Student: Which surface does this nanobody cover? The target is a SpaA-like prealbumin fold domain-containing protein from a Saprospiraceae bacterium.

Target: MDKSSALIAVLLALLPSACQREELPSLPTEPPATYSTISVMVRLCDFSEDPFCEATTPIAGANVRIFASEKDLQFGEPVLFQKTTGGDGNARFDQLEGGRYYYLETQASQGIQASIESTPNNGIAYHEVLYFE

Starting nanobody: QVQLVESGGGLVQPRGSLRLSCAASGFTLSYQNRSWYRQAPGKEREMVSTISSDGSKTNYSDSVKGRFTISRDNAKNTVYLHMNSLKPEDTAVYYCNALGSRSLPWGQGTQVTVSS

In silico complex, binder last:
């Protein structure tokens, strides 16, 4: 079972199946934007009591920084986006470019971790950063 | 493409030893927390051991404590599981994970079989 059942807001723009061959009145003046969300969940596992990490607890106040490349993350700049996790341990980054990699650095009192996430063309990537004690 | 590749499994006699390796490619950063998991037939995957990004903190499940040692070589982007005093109960497919992302695919794992 997936424990990351956060609120799902799925915008399904269903195009009609291609039974109609219509010419569009005009091409868009700009290409369609493709963008996505990374929903970061920072959680703590008490490995000695919960070796499967099934009942993790949220880490509030963790600092999450997002970078465009691994090199940028290594140097610590430029930071594309930065948020701290709320009481639920989440930080949500909307309106990211779809279909690409992002590089994340999470800093909590338990330490610093780096991770990588890919975004769908449109949708939500759920990203878990897990600490243990 | 980001991959986790486990290796080093095999068939071993009870009380024998093996060293498993987990190499990461496509993501060369060396400072993620890493874990080893195992899954025996008909059982759910269980966490075996975890190591912090700098290697300074480790943890083990009770079933392997004192017999297994997790280590890492950040220059090689590789995590190891040194398994000693192996028991038939340790028979499983062993996986590593760069923790914290459902978008990272599990590797194929490496089979460890301890004869009874």
């Amino acid at each position: 079972m997936d424990k990351s059942s956060a609120l799902i807001a799925v915008l399904l723009a269903l195009l009609p199946s291609a039974c109609q061959r219509e010419e569009l009145p005009s091409l868009p003046t700009e290409p369609p934007a493709t963008y996505s969300t990374i929903s970061v969940m920072v959680r703590l596992c008490d490995f000695s009591e919960d070796p499967f990490c099934e009942a993790t607890t949220p880490i509030a106040g963790a600092n999450v920084r997002i970078f465009a490349s691994e090199k940028d993350l290594q140097f610590g700049e430029p930071v594309l986006f930065q948020k701290t996790t709320g009481g639920d341990g989440n930080a949500r980054f909307d309106q990211l470019e779809g279909g690409r990699y992002y590089y994340l650095e999470t800093q909590a009192s338990q330490g610093i971790q780096a991770s990588i996430e890919s975004t769908p063309n449109n949708g939500i990537a759920y990203h878990e950063v897990l600490y243990f004690e | 493409q980001v991959q986790l590749v486990e290796s080093g499994g095999g068939l071993v006699q009870p009380r024998g030893s093996l060293r498993l390796s987990c190499a990461a490619s496509g993501f060369t950063l060396s400072y993620q927390n890493r874990s080893w998991y195992r899954q025996a037939p008909g059982k759910e995957r269980e966490m075996v051991s975890t190591i912090s990004s700098d290697g300074s903190k480790t943890n083990y499940s009770d079933s392997v404590k004192g017999r297994f040692t997790i280590s890492r070589d950040n220059a090689k982007n590789t995590v190891y599981l040194h398994m000693n005093s192996l028991k038939p109960e340790d028979t499983a497919v062993y996986y590593c994970n760069a923790l914290g992302s459902r978008s990272l695919p599990w590797g194929q794992g490496t089979q460890v079989t301890v004869s009874s």

Tutor: It lies across strands bearing target Gln113 to Glu117 and Glu128 to Phe132, and reaches loop residues Phe47, Phe52 and Glu70. Numbering is sequential along each chain, without an antibody scheme. All structures here are models, and the outcomes are predicted from them, not measured. Each design modifies the best so far, the template.

Student: What does Phe27→Asp/Leu29→Arg/Thr50→Asn/Ile51→Val do to the binder?

Tutor: It brings a large predicted loss. In CDR1, Phe27 originally rests against target Tyr103 and Ala114 to Ile116, and Leu29 against Glu70 and Leu73. In CDR2, Thr50 meets target Phe132, while Ile51 has no consistent partner. Burying charge may be costly, but the variant cannot be placed reliably.

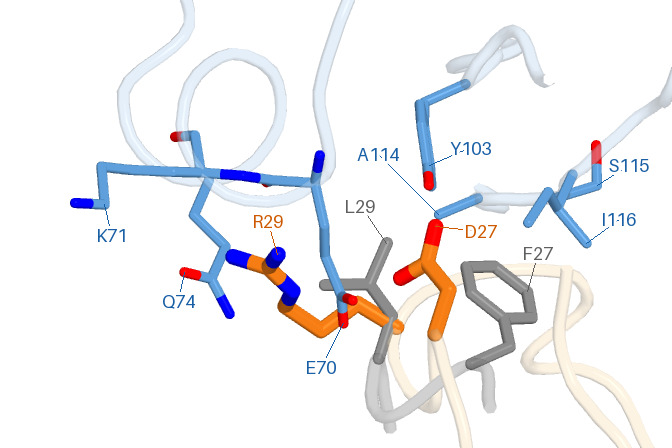
Leu29→Arg/Phe27→Asp overlaid on the earlier pose, with old side chains gray, new ones orange and target residues, including Glu70, Tyr103 and Ile116, blue. Here and below, any dashes link polar atoms that lie close in one sampled model; only those that persist from model to model count as bonds in the text.

Student: And Tyr31→Lys/Leu99→Phe?

Tutor: That is expected to hurt. The template's Tyr31 touches target Leu73, Gln113 and Ala114, and Leu99 in CDR3 touches target Leu130. The new arrangement is uncertain, and neither substitution can be blamed individually.

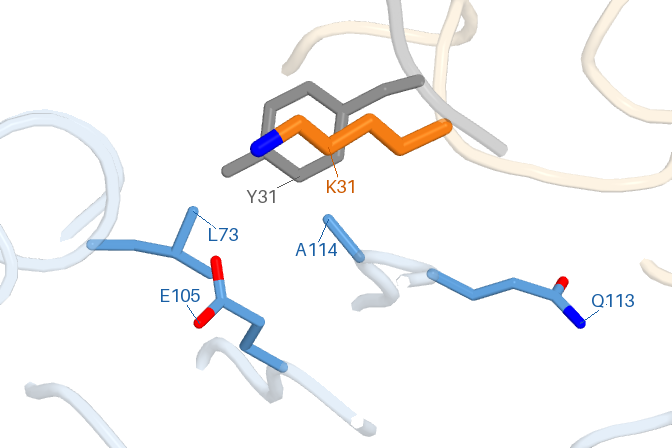
Tyr31→Lys near target Leu73, Gln113 and Ala114.

Student: What about Asn59→Met?

Tutor: A predicted loss. This CDR2 asparagine lies against target Phe47. Methionine often suits aromatic neighbors, but no dependable pose emerges to explain the result.

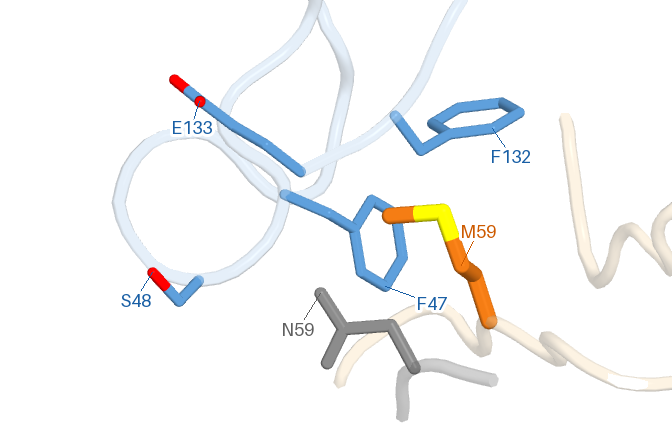
Asn59→Met near target Phe47 and Phe132.

Student: How does Gly100→Lys fare?

Tutor: It gives a large predicted gain and becomes the template. Glycine's backbone hydrogen bond with target Glu128 gives way to a bond to the backbone of Cys53, with lysine lying along Glu128 and Leu130. Its reach and polar tip plausibly help. The binder also shifts, bringing its Met47 to target Phe52 and its Ser52 to target Phe132, while its Asn33 loses a bond to Gln113.

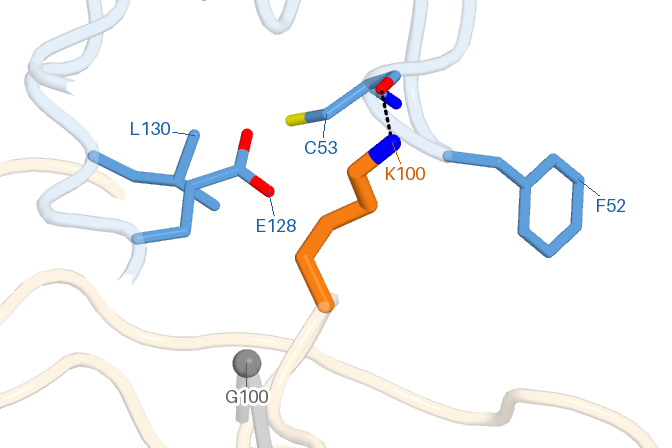
Gly100→Lys near target Cys53, Glu128 and Leu130, with the old binder overlaid on the new pose.

Student: And Gln32→Met/Asn59→His/Leu99→Phe/Ser103→Asn?

Tutor: Together they are expected to help, and all carry forward. Phe99 keeps leucine's contacts with target Cys53 and Leu130 and adds Phe52 and Phe132, perhaps filling that hydrophobic patch better. Where serine only touches target Glu117, Asn103 hydrogen-bonds to it and to the Ile116 backbone. Met32 stays against target Ser115, and His59 against Phe47 and Pro51. The credit cannot be divided.

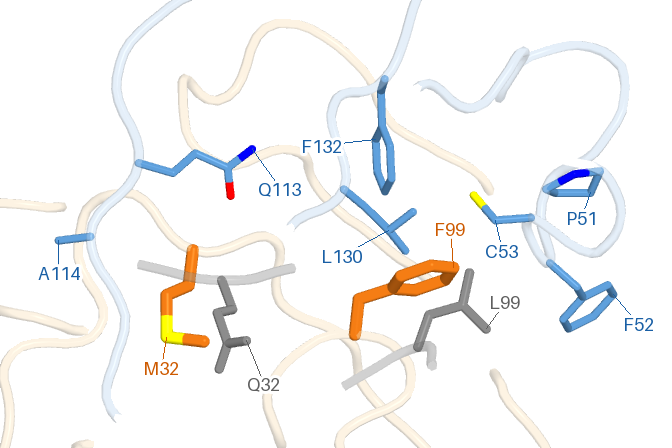
Leu99→Phe/Gln32→Met with target Phe52, Ala114, Leu130 and Phe132.

Student: What comes of Lys57→Leu/His59→Asn?

Tutor: A large predicted loss. Lys57 in CDR2 spans target Phe47, Phe132 and Glu133, whereas leucine retains only Phe132. Asn59 adds a bond to the Phe47 backbone, but the binder shifts and its Phe27 loses contacts. Removing a positive charge beside Glu133 may contribute.

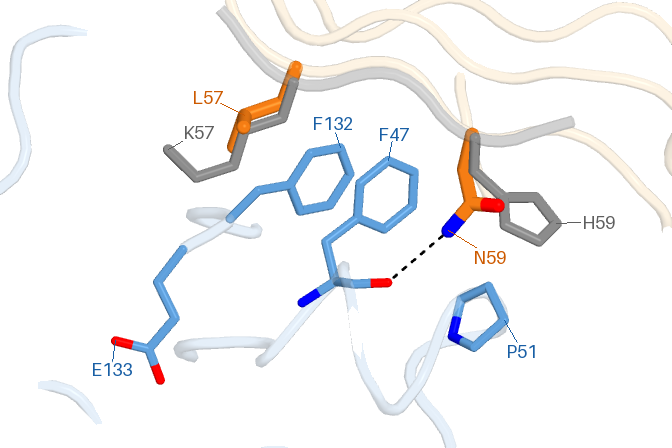
Lys57→Leu/His59→Asn near target Phe47, Pro51, Phe132 and Glu133.

Student: What about Tyr31→Lys alone?

Tutor: The prediction is about level, so the template stays. Lysine keeps contact with target Gln113 and Ala114 and adds a backbone bond to Ala114. The ring seems dispensable in this template.

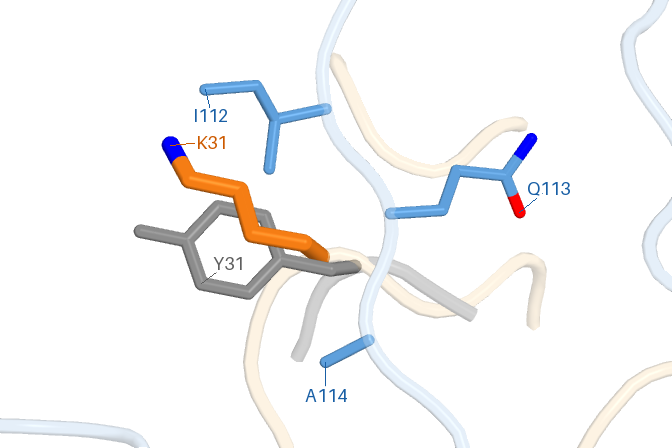
Tyr31→Lys beside target Ile112, Gln113 and Ala114.

Student: And Phe27→Tyr/Thr50→Lys/Phe99→Tyr/Asn103→Gln?

Tutor: This design is expected to hurt badly. In the template, Thr50 sits against target Phe47 and Phe132, Phe99 occupies the hydrophobic patch, and Asn103 bonds to Ile116 and Glu117. Phe27 lies between target Glu70, Tyr103 and the Ile116 strand. Extra bulk or polarity could disturb these fits, but without a reliable pose that is conjecture.

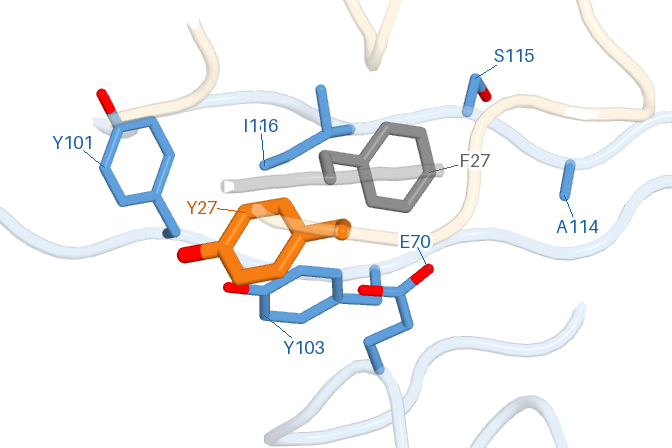
Phe27→Tyr overlaid on the earlier pose, near target Glu70, Tyr103 and Ile116.

Student: What does Lys100→Ile do?

Tutor: The predicted loss is large. In this template, lysine hydrogen-bonds to the backbone of target Phe52. Isoleucine is shorter, branched and has no side-chain donor, which may explain why the model finds no convincing placement.

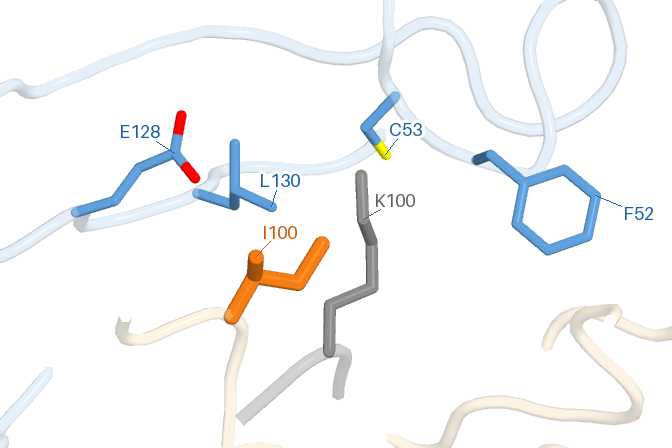
Lys100→Ile near target Phe52, Cys53, Glu128 and Leu130.

Student: And Arg102→Lys?

Tutor: Essentially no predicted change, and arginine stays. Neither residue holds a consistent target contact from this CDR3 position.

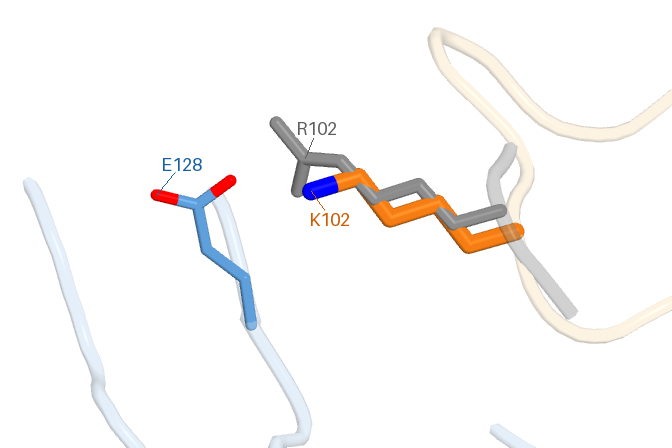
Arg102→Lys near target Glu128.

Student: How about Ser53→Tyr/Thr58→Val?

Tutor: A predicted gain, making this CDR2 pair part of the template. Serine meets only target Gln113. Tyrosine also reaches Ile112 and Tyr131 and hydrogen-bonds to the Gln110 backbone, a setting suited to a ring with a polar tip. Position 58 just grazes target Phe47 either way. Elsewhere, binder Tyr31 and Arg102 gain bonds to the backbones of target Ala114 and Tyr126, respectively.

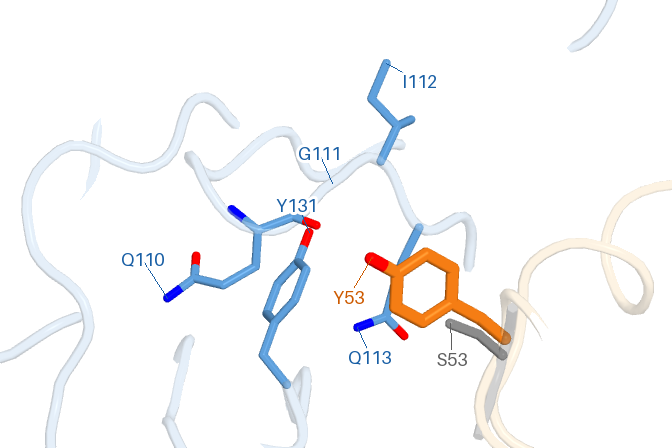
Ser53→Tyr near target Gln110, Ile112, Gln113 and Tyr131.

Student: What of Phe27→Pro/Ser52→Pro/Lys57→Arg/Phe99→Asp?

Tutor: It is expected to hurt severely. The template's Phe27 bonds through its backbone to target Glu70, and its Ser52 and Lys57 touch target Phe132. Prolines lack a backbone NH and may distort the loops, while Asp99 would put charge in the hydrophobic patch. These remain possibilities, since the variant's pose is unresolved.

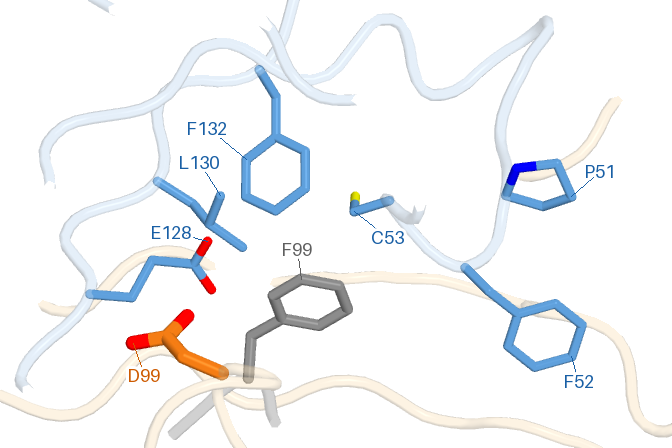
Phe99→Asp near target Phe52, Cys53, Leu130 and Phe132.

Student: And Tyr53→Ser?

Tutor: Reverting is expected to hurt. Serine only brushes target Gln113, giving up Ile112, Tyr131 and the Gln110 bond. Because Val58 remains, this isolates a contribution from tyrosine.

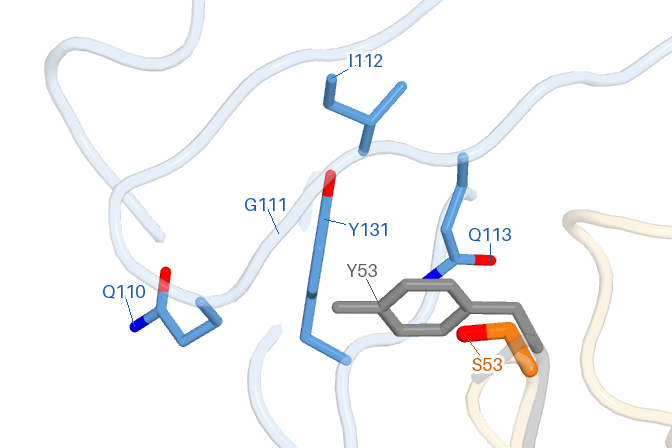
Tyr53→Ser near target Gln110, Ile112, Gln113 and Tyr131.

Student: What about Phe27→Tyr by itself?

Tutor: It is predicted to be neutral, so phenylalanine stays. Both rings lie against target Glu70, Leu73 and Gln74, and the backbone bond to Glu70 persists. The hydroxyl appears to add nothing.

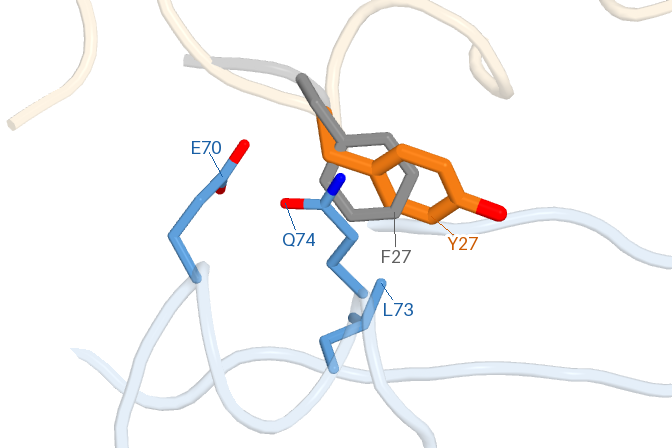
Phe27→Tyr beside target Glu70, Leu73 and Gln74.

Student: And Val58→Gln/Phe99→Val?

Tutor: That gives a large predicted loss. Val99 keeps target Cys53, Leu130 and Phe132 but loses Phe52, and Gln58 drops the faint Phe47 contact. The binder shifts, and its Tyr53 bonds to the backbone of target Ile112 instead of Gln110. Underfilling the hydrophobic patch is a plausible cause, though the pair is not separated.

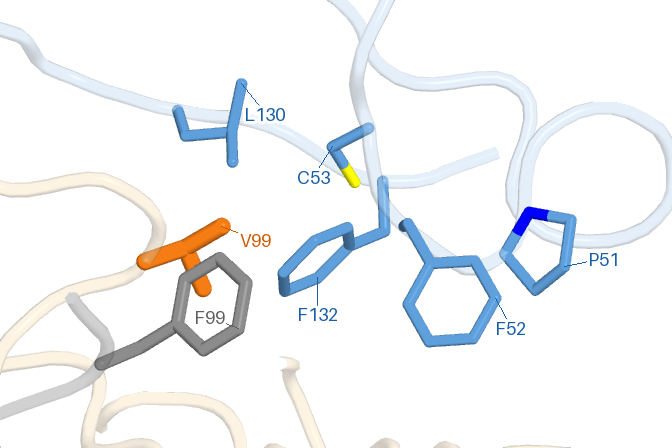
Phe99→Val near target Phe52, Cys53, Leu130 and Phe132.

Student: Which design is best overall?

Tutor: The one carrying Gln32→Met/Ser53→Tyr/Thr58→Val/Asn59→His/Leu99→Phe/Gly100→Lys/Ser103→Asn. It shows a large predicted gain over the start, with a confidently modeled interface.

Its sequence: QVQLVESGGGLVQPRGSLRLSCAASGFTLSYMNRSWYRQAPGKEREMVSTISYDGSKVHYSDSVKGRFTISRDNAKNTVYLHMNSLKPEDTAVYYCNAFKSRNLPWGQGTQVTVSS

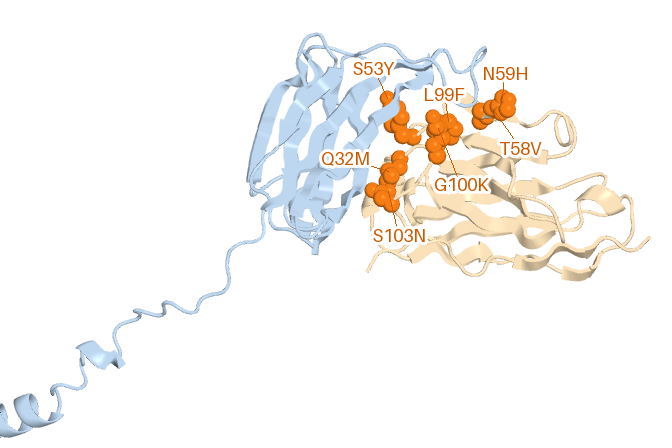
The whole final complex, with the target pale blue, the binder pale orange and side chains that differ from the start as orange spheres.

Student: So what does this target want from a binder?

Tutor: The predictions most clearly favor a long hydrogen-bond donor, lysine, at binder position 100, reaching the backbone of target Phe52 and Cys53, and tyrosine at 53, against target Ile112 and Tyr131. Combined substitutions also suggest phenylalanine at 99 for the hydrophobic patch, asparagine at 103 for target Ile116 and Glu117, and Lys57 and His59 around target Phe47. Binder positions 27, 31 and 102 tolerate tyrosine, lysine and lysine, respectively.

The predictions disfavor isoleucine at 100, serine at 53 and methionine at 59. Less certainly, they argue against small or polar residues at 99, and against prolines or new charges at 27, 50 and 52, where the binder lies against nonpolar parts of the target.